# Editing a minibinder against a DUF222 protein

The target was a DUF222 domain-containing protein from Mycobacteriaceae.

Target sequence: MFGKSQLHDYFKPSDRAEPRALLVSIGVSARAENQATARRLAAIAELFELRRRERGERADWAVDTWAAVGAEVSAALRISLAKAGSYLNYGLAMRRLPGHPRRIHRRRQRDFQG

Starting binder sequence: DFDEEDLRNVQILMREIDQDEDVQRLKRRFDAAQAAYNREIDRQRRGGGDPEAYDRAKKEWRTEHKAYMAAQEKAFEIARERLARRLAQ

The predicted pose of the binder on its target:
Amino acid sequence: MFGKSQLHDYFKPSDRAEPRALLVSIGVSARAENQATARRLAAIAELFELRRRERGERADWAVDTWAAVGAEVSAALRISLAKAGSYLNYGLAMRRLPGHPRRIHRRRQRDFQG
Amino acid sequence: DFDEEDLRNVQILMREIDQDEDVQRLKRRFDAAQAAYNREIDRQRRGGGDPEAYDRAKKEWRTEHKAYMAAQEKAFEIARERLARRLAQ
């Protein structure tokens, strides 16, 4: 139901969209896009962890976890293998940012390394 | 989850990492190794692959992958320190 025809109704020639409403819509769309990008990168990182755990016992087709996930991401997003690899690296880097849940776990585990 | 500031910070960090000269050089080597490995995978799927060539391409891919990831890790730590200093200003 939500298509381009629905957007067309907001820009009919007989109705003038207020500039403030257009700026709000632009901002909402940009925020939604950023959030979707973050979720996509997080999902790619989770897929990597899933495949890494599986690969330890199921690597008989001889594709390394990084290569396998890169190929899956490349196919899912219809992008080059090189671009998919960059997305994978971005996703893994995001897990190491301050405030990420893994930071709390890492601090506790570091106290117990001996 | 992630907020918009976290995404912006990741984008800044990854841009700085991608601009690192060692990272750029090793990325080119890794991409070449990945292309070679993919060609051997394709030949094997067609029933004509040479097992020794496949094994060599796989080993080279792993070697170049490790080198590329190590350069990224080094560049990541430098970029993260630089970002932290900017945010403190």
């Amino acid at each position: 139901m939500f298509g381009k025809s629905q957007l067309h109704d907001y820009f009919k020639p007989s109705d003038r969209a207020e500039p403030r409403a257009l700026l709000v819509s632009i901002g909402v769309s940009a925020r939604a896009e950023n959030q979707a990008t973050a979720r996509r990168l997080a999902a790619i990182a989770e897929l990597f962890e899933l495949r890494r755990r599986e690969r330890g016992e199921r690597a008989d087709w001889a594709v390394d976890t990084w290569a396998a996930v890169g190929a899956e991401v490349s196919a899912a997003l219809r992008i080059s293998l090189a671009k998919a690899g960059s997305y994978l690296n971005y996703g893994l880097a995001m897990r190491r940012l301050p405030g990420h849940p893994r930071r709390i776990h890492r601090r506790r585990q570091r106290d117990f390394q001996g | 989850d992630f907020d918009e500031e976290d995404l912006r910070n990741v984008q800044i960090l990854m841009r700085e990492i991608d601009q690192d000269e060692d990272v750029q050089r090793l990325k080119r080597r890794f991409d070449a190794a990945q292309a070679a490995y993919n060609r051997e995978i394709d030949r094997q799927r067609r029933g004509g692959g040479d097992p020794e060539a496949y094994d060599r391409a796989k080993k080279e891919w792993r070697t170049e992958h490790k080198a590329y990831m190590a350069a990224q890790e080094k560049a990541f730590e430098i970029a993260r320190e630089r970002l932290a200093r900017r945010l403190a200003q």

Binding was never measured; all structures and outcomes here were computed predictions.

## 1. M14→L

In the starting design, the first baseline, M14 in binder helix 1 lay against target Y90. With leucine there, predicted affinity fell. The variant could not be placed reliably on the target; perhaps the shorter, branched leucine fitted the aromatic ring less well than flexible methionine.

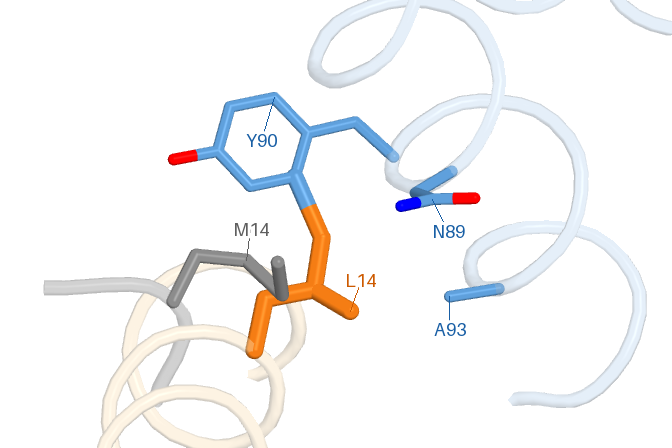
M14→L with the old side chain in gray, the new one in orange, and target N89, Y90 and A93 in blue. In every panel, a dashed line is a polar contact in that particular model; some don't hold up in repeat predictions, and the text doesn't count them.

## 2. E4→K + M69→P

E4 in helix 1 formed a salt bridge with target R31, while M69 in helix 3 grazed target N89. The pair lowered predicted affinity and left the binding geometry uncertain. Lysine could have repelled the arginine, and proline could have distorted the helix, but neither effect was isolated.

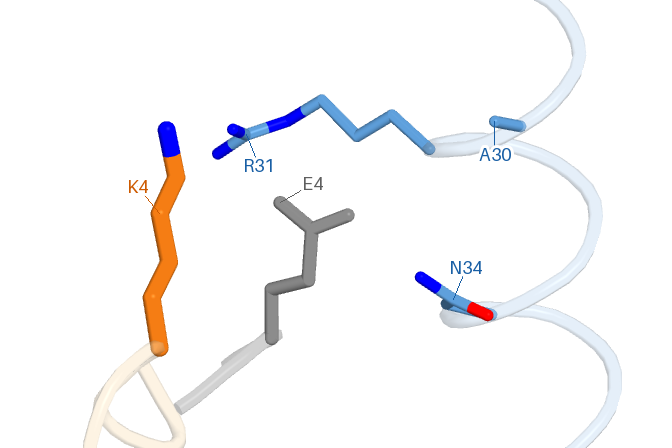
E4→K, overlaid on the baseline pose, near target A30, R31 and N34.

## 3. K27→E + Q72→E

K27 in helix 2 brushed target A82 and S86, and Q72 in helix 3 hydrogen-bonded to target N89. Predicted affinity fell, and no dependable complex emerged. Glutamate cannot ordinarily donate a hydrogen bond as glutamine does, although the charge reversal at position 27 may also have mattered.

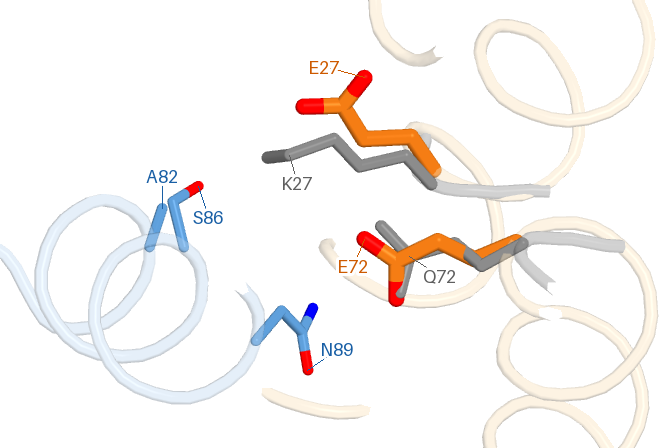
K27→E + Q72→E, overlaid on the baseline pose, with target A82, S86 and N89.

## 4. E4→T

Binder E4 both rested against target R31 and paired with its charge. Threonine brought a fall in predicted affinity, with the binder's placement unresolved. A short, neutral side chain cannot form that salt bridge, which suggested that glutamate's charge or reach was useful.

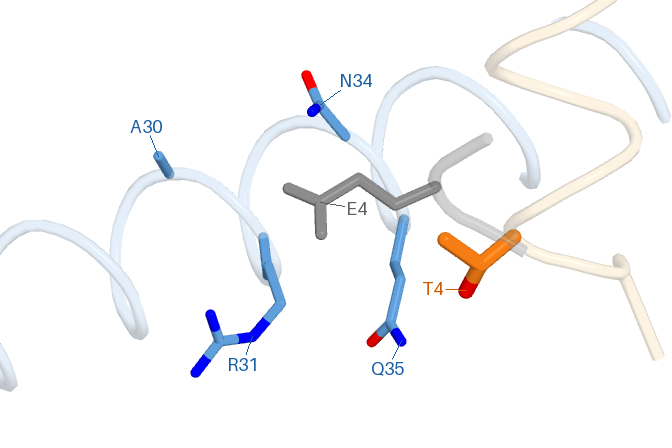
E4→T beside target A30, R31, N34 and Q35.

## 5. K59→A

K59 in helix 3 had no lasting contact with the target. Predicted affinity rose, and K59→A entered the baseline. Alanine made no steady contact either, while binder F2 left target A42 and binder Q72 lost its hydrogen bond to target N89. These contacts did not explain the gain; alanine's preference for helices might have contributed.

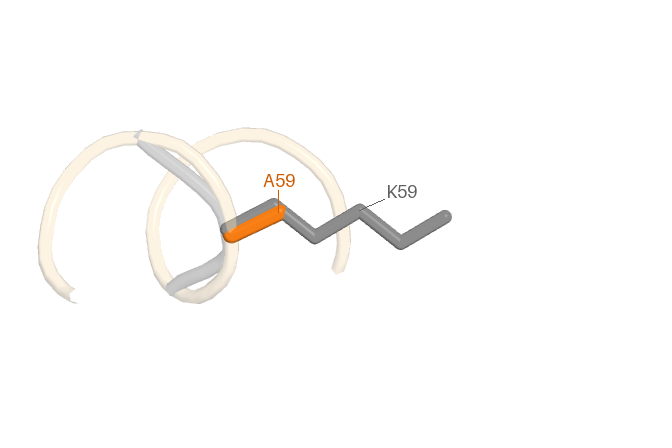
K59→A, with the old binder overlaid on the new pose and no target residue near enough to draw.

## 6. F2→M + L7→F

F2, in the binder's opening loop, touched target A38, R39 and P101 and made a backbone hydrogen bond to target Q35. L7 in helix 1 met target N34 and Q35. Predicted affinity fell sharply, leaving no trustworthy arrangement to inspect. Both positions stayed hydrophobic, so shape probably mattered at one or both.

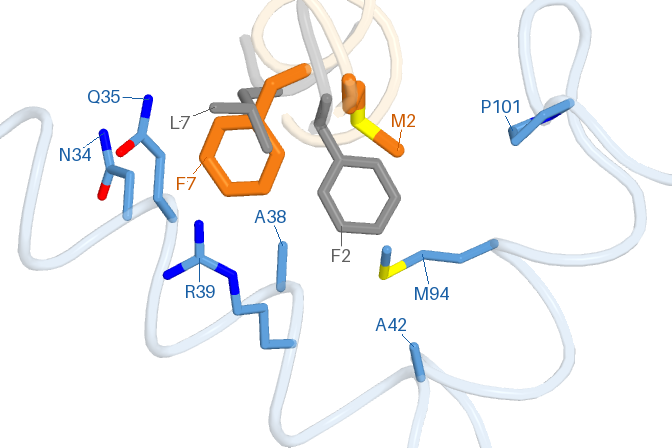
F2→M + L7→F among target N34, Q35, A38, R39, A42, M94 and P101.

## 7. L13→E + F30→E

L13 in helix 1 leaned on target L97, and F30 in helix 2 on target W66. A large fall in predicted affinity followed, and the docking became uncertain. Burying a carboxylate against a nonpolar side chain is costly, so either edit could have been responsible.

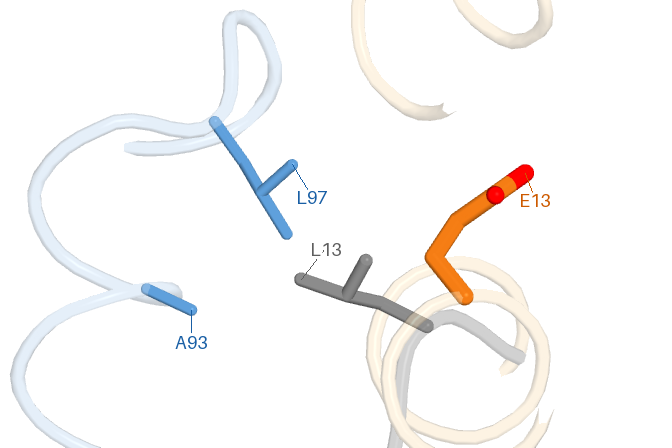
L13→E next to target A93 and L97.

## 8. F76→Y + R80→Y

In helix 3, F76 covered target A93, R96 and L97, while R80 just reached target P98. With two tyrosines, predicted affinity dropped steeply and the complex was poorly defined. An added hydroxyl may have suited the nonpolar contact badly, or the arginine may have been needed.

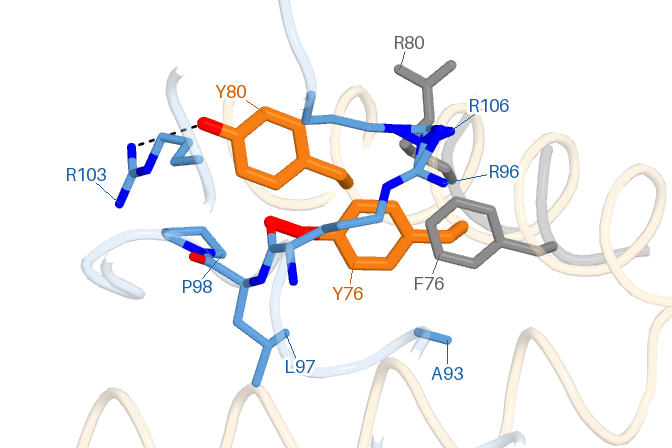
F76→Y + R80→Y with target A93, R96, L97, P98, R103 and R106.

## 9. N38→E

N38 in helix 2 made only glancing contact with target L81. Predicted affinity rose greatly, and the edit was carried forward with K59→A.

Binder E38 now sat against target L81, plausibly thanks to its longer side chain. Elsewhere, binder F2 traded target Q35 and A38 for A42 and R95, binder E4 gained a hydrogen bond to target N34, and binder L13 left target L97. The benefit may therefore have involved a wider adjustment of the interface.

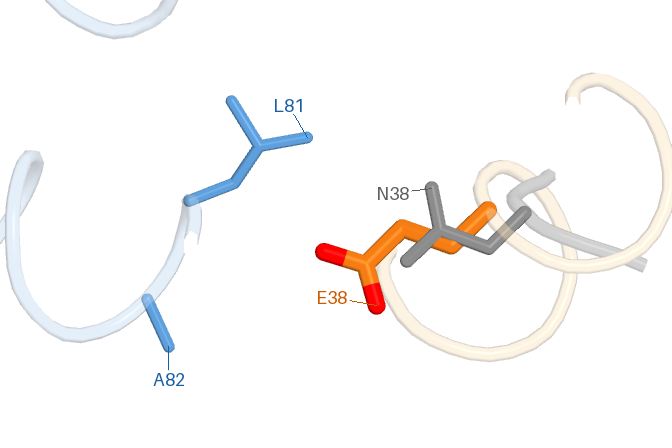
N38→E near target L81 and A82, with the old binder overlaid on the new pose.

## 10. E38→W + R80→L

Binder E38 contacted target L81, and binder R80 by now lay on target P98 and hydrogen-bonded to the backbone of target R96. These edits sent predicted affinity far below the baseline.

Tryptophan reached target A71 as well as L81. Leucine kept the proline contact but lost the hydrogen bond, and contacts around the binder's N-terminus rearranged. The missing bond or the tryptophan's bulk could have outweighed the added packing.

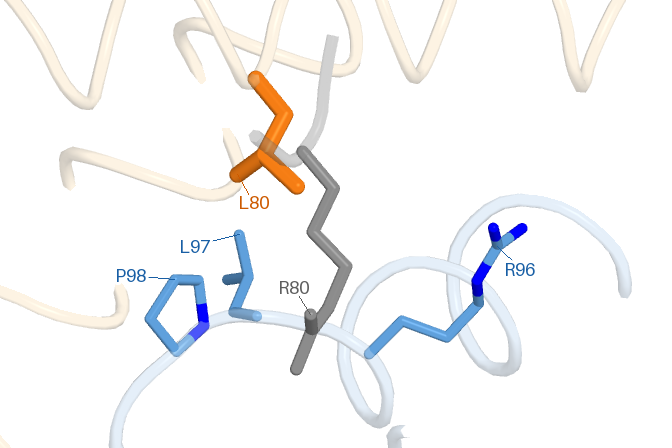
R80→L beside target R96, L97 and P98.

## 11. Q34→M + E73→K

Q34 in helix 2 skimmed target L81 and A82, and E73 in helix 3 formed a salt bridge with target R96. Predicted affinity declined. Methionine only brushed target W66, lysine settled against target W61, and the binder's own W61 lost contact with target W66. Breaking the charge pair was a plausible cause, though not separated from the other edit.

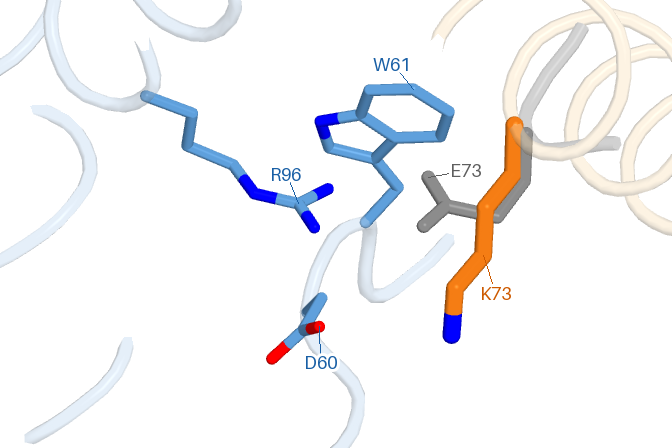
E73→K with target D60, W61 and R96.

## 12. E77→R + I78→P

In helix 3, E77 made a salt bridge with target R96, whereas I78 had no consistent target partner. Together the edits raised predicted affinity, and both joined the baseline. Neither new residue held a target contact, but binder A70 now met target W61. Proline usually disrupts helices and might have bent this one favorably, though the contacts offered no clear explanation.

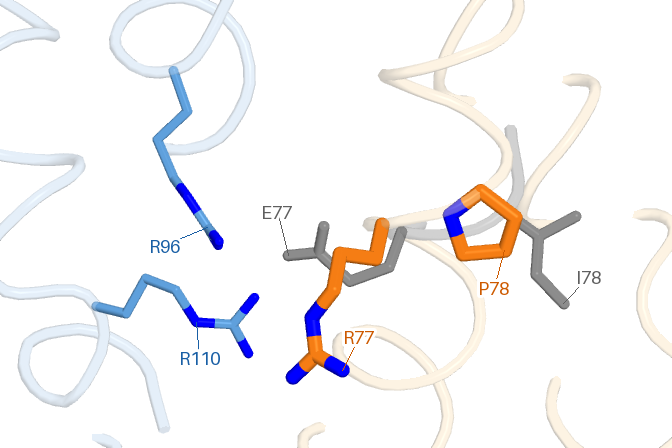
E77→R + I78→P with target R96 and R110.

## 13. F2→Y

Binder F2 nestled among target A42, M94, R95 and H100, its backbone again bonded to target Q35. Predicted affinity stayed about level, so phenylalanine was retained. Tyrosine kept the first three partners without the other two, suggesting that either aromatic ring could supply the main packing.

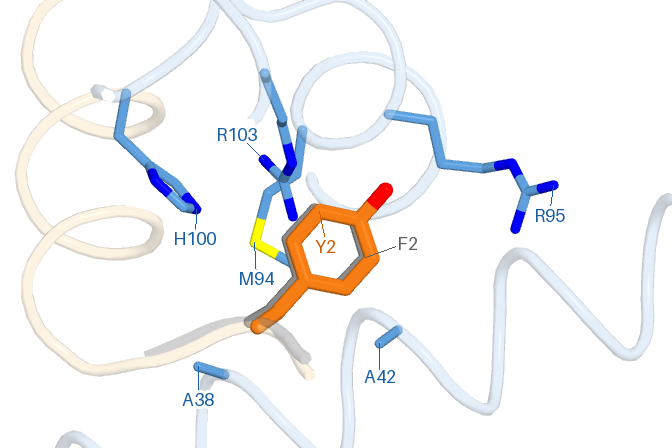
F2→Y among target A38, A42, M94, R95, H100 and R103.

## 14. R77→E

This edit restored the original glutamate in place of binder R77, which had no stable target contact. There was little change in predicted affinity, and the baseline kept arginine.

Glutamate did not recover its salt bridge. Binder L13 regained target L97 and binder E38 bonded to the backbone of target A82, while binder M69 and A70 left target W61. Since the arginine seemed dispensable, I78→P was the likelier source of the gain in trial 12.

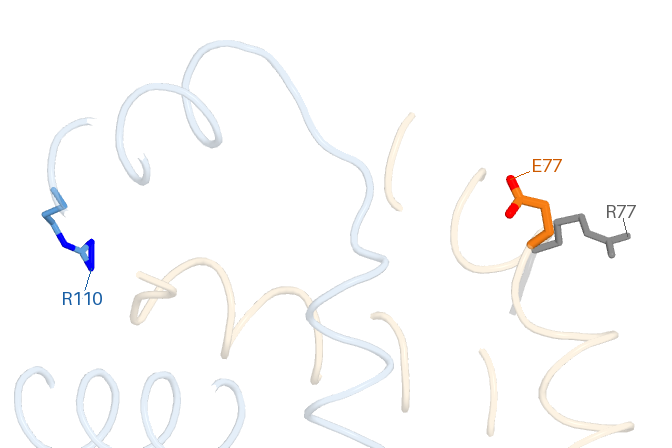
R77→E with target R110.

## 15. V10→Y

V10 in helix 1 was tucked among target Y90, A93, M94 and L97. Tyrosine caused a steep fall in predicted affinity. It hydrogen-bonded to the backbone of target A93 and L97 and touched target M94, G99, H100 and P101, but the binder shifted and its F2 lost target A42, M94 and R95. The ring was probably too large for valine's site, and the new bonds did not compensate.

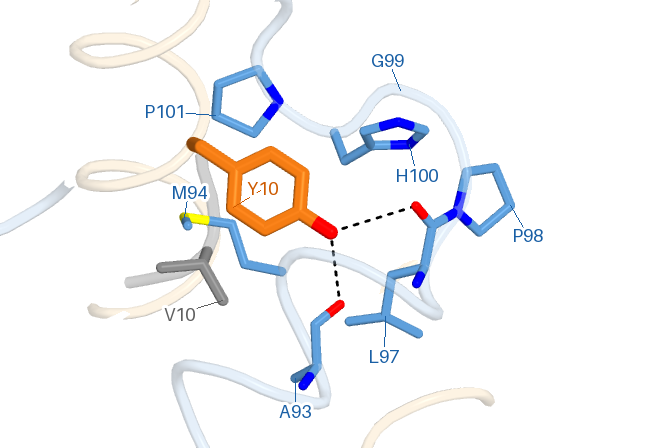
V10→Y with target A93, M94 and L97 through P101.

## 16. E4→D + V10→I

Binder E4 lay against target R31 and N34, hydrogen-bonding to the latter and, through backbone, to target Q35. Binder V10 occupied the hydrophobic site just described. Predicted affinity fell by a wide margin.

Aspartate scarcely reached target R31, and isoleucine met target A38 and M94 in a shifted pose that also moved binder F2. Both edits preserved chemical character, so side-chain size seemed important at one position or both.

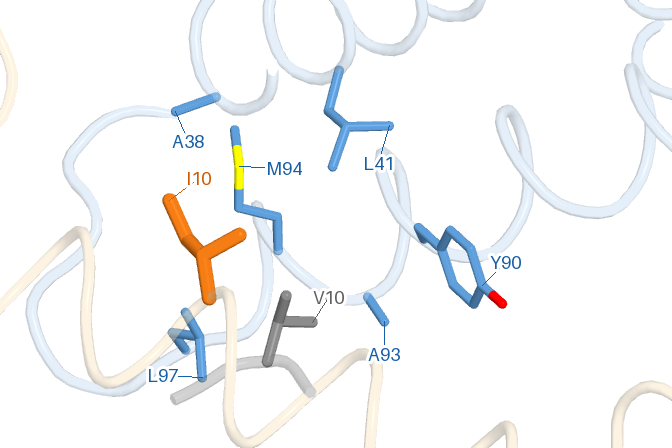
V10→I among target A38, L41, Y90, A93, M94 and L97.

## 17. E73→F

Binder E73 still paired with target R96. Predicted affinity went down with phenylalanine, which found no steady partner on the target. This single edit supported the inference from trial 11 that the salt bridge was useful.

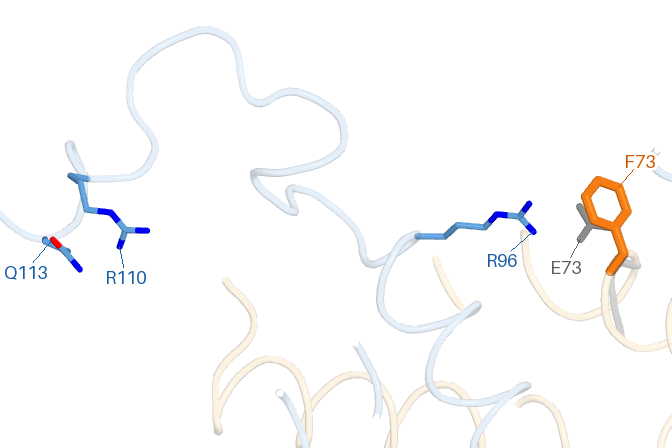
E73→F with target R96, R110 and Q113.

## The resulting design and what the target favored

The best design was the baseline from trial 12, carrying N38→E + K59→A + E77→R + I78→P. Its predicted affinity was far above that of the start, and its interface was modelled with confidence.

Final sequence: DFDEEDLRNVQILMREIDQDEDVQRLKRRFDAAQAAYEREIDRQRRGGGDPEAYDRAKAEWRTEHKAYMAAQEKAFRPARERLARRLAQ

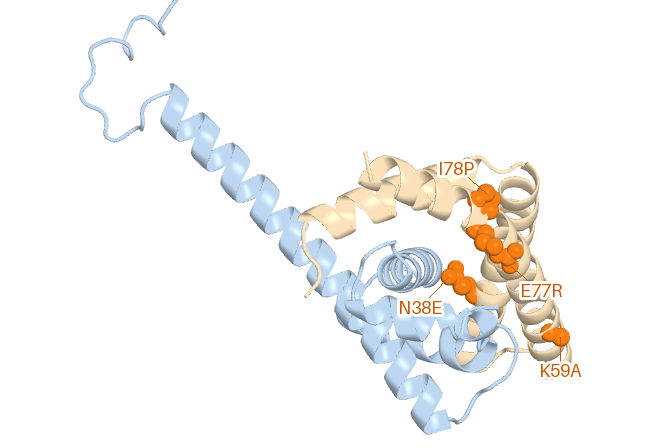
The final complex, with the target pale blue, the binder pale orange and the side chains that differ from the start as orange spheres.

At the binder's N-terminal end, the predictions favored an aromatic ring at position 2 against target A42, M94 and R95, and glutamate at 4 beside target R31 and N34. They also favored compact valine at 10 among target Y90, A93, M94 and L97, and methionine at 14 against target Y90.

Further along, glutamate was preferred at binder position 38, reaching target L81, and at 73, pairing with target R96. Binder L7, F30 and F76 supplied nonpolar packing, and binder R80 bonded to the target backbone, although these were edited only in pairs. Binder W61, R62, H65 and K66 covered the target stretch from W61 to A67 but were never varied. Away from direct contact, alanine at 59 and probably proline at 78 helped.

The predictions argued against bulk at position 10 and against removing the acidic side chains at 4 and 73. Less conclusively, they disfavored placing charges against target W66 or L97. New contacts were not in themselves a sign of higher predicted affinity, especially when the binder shifted to make them.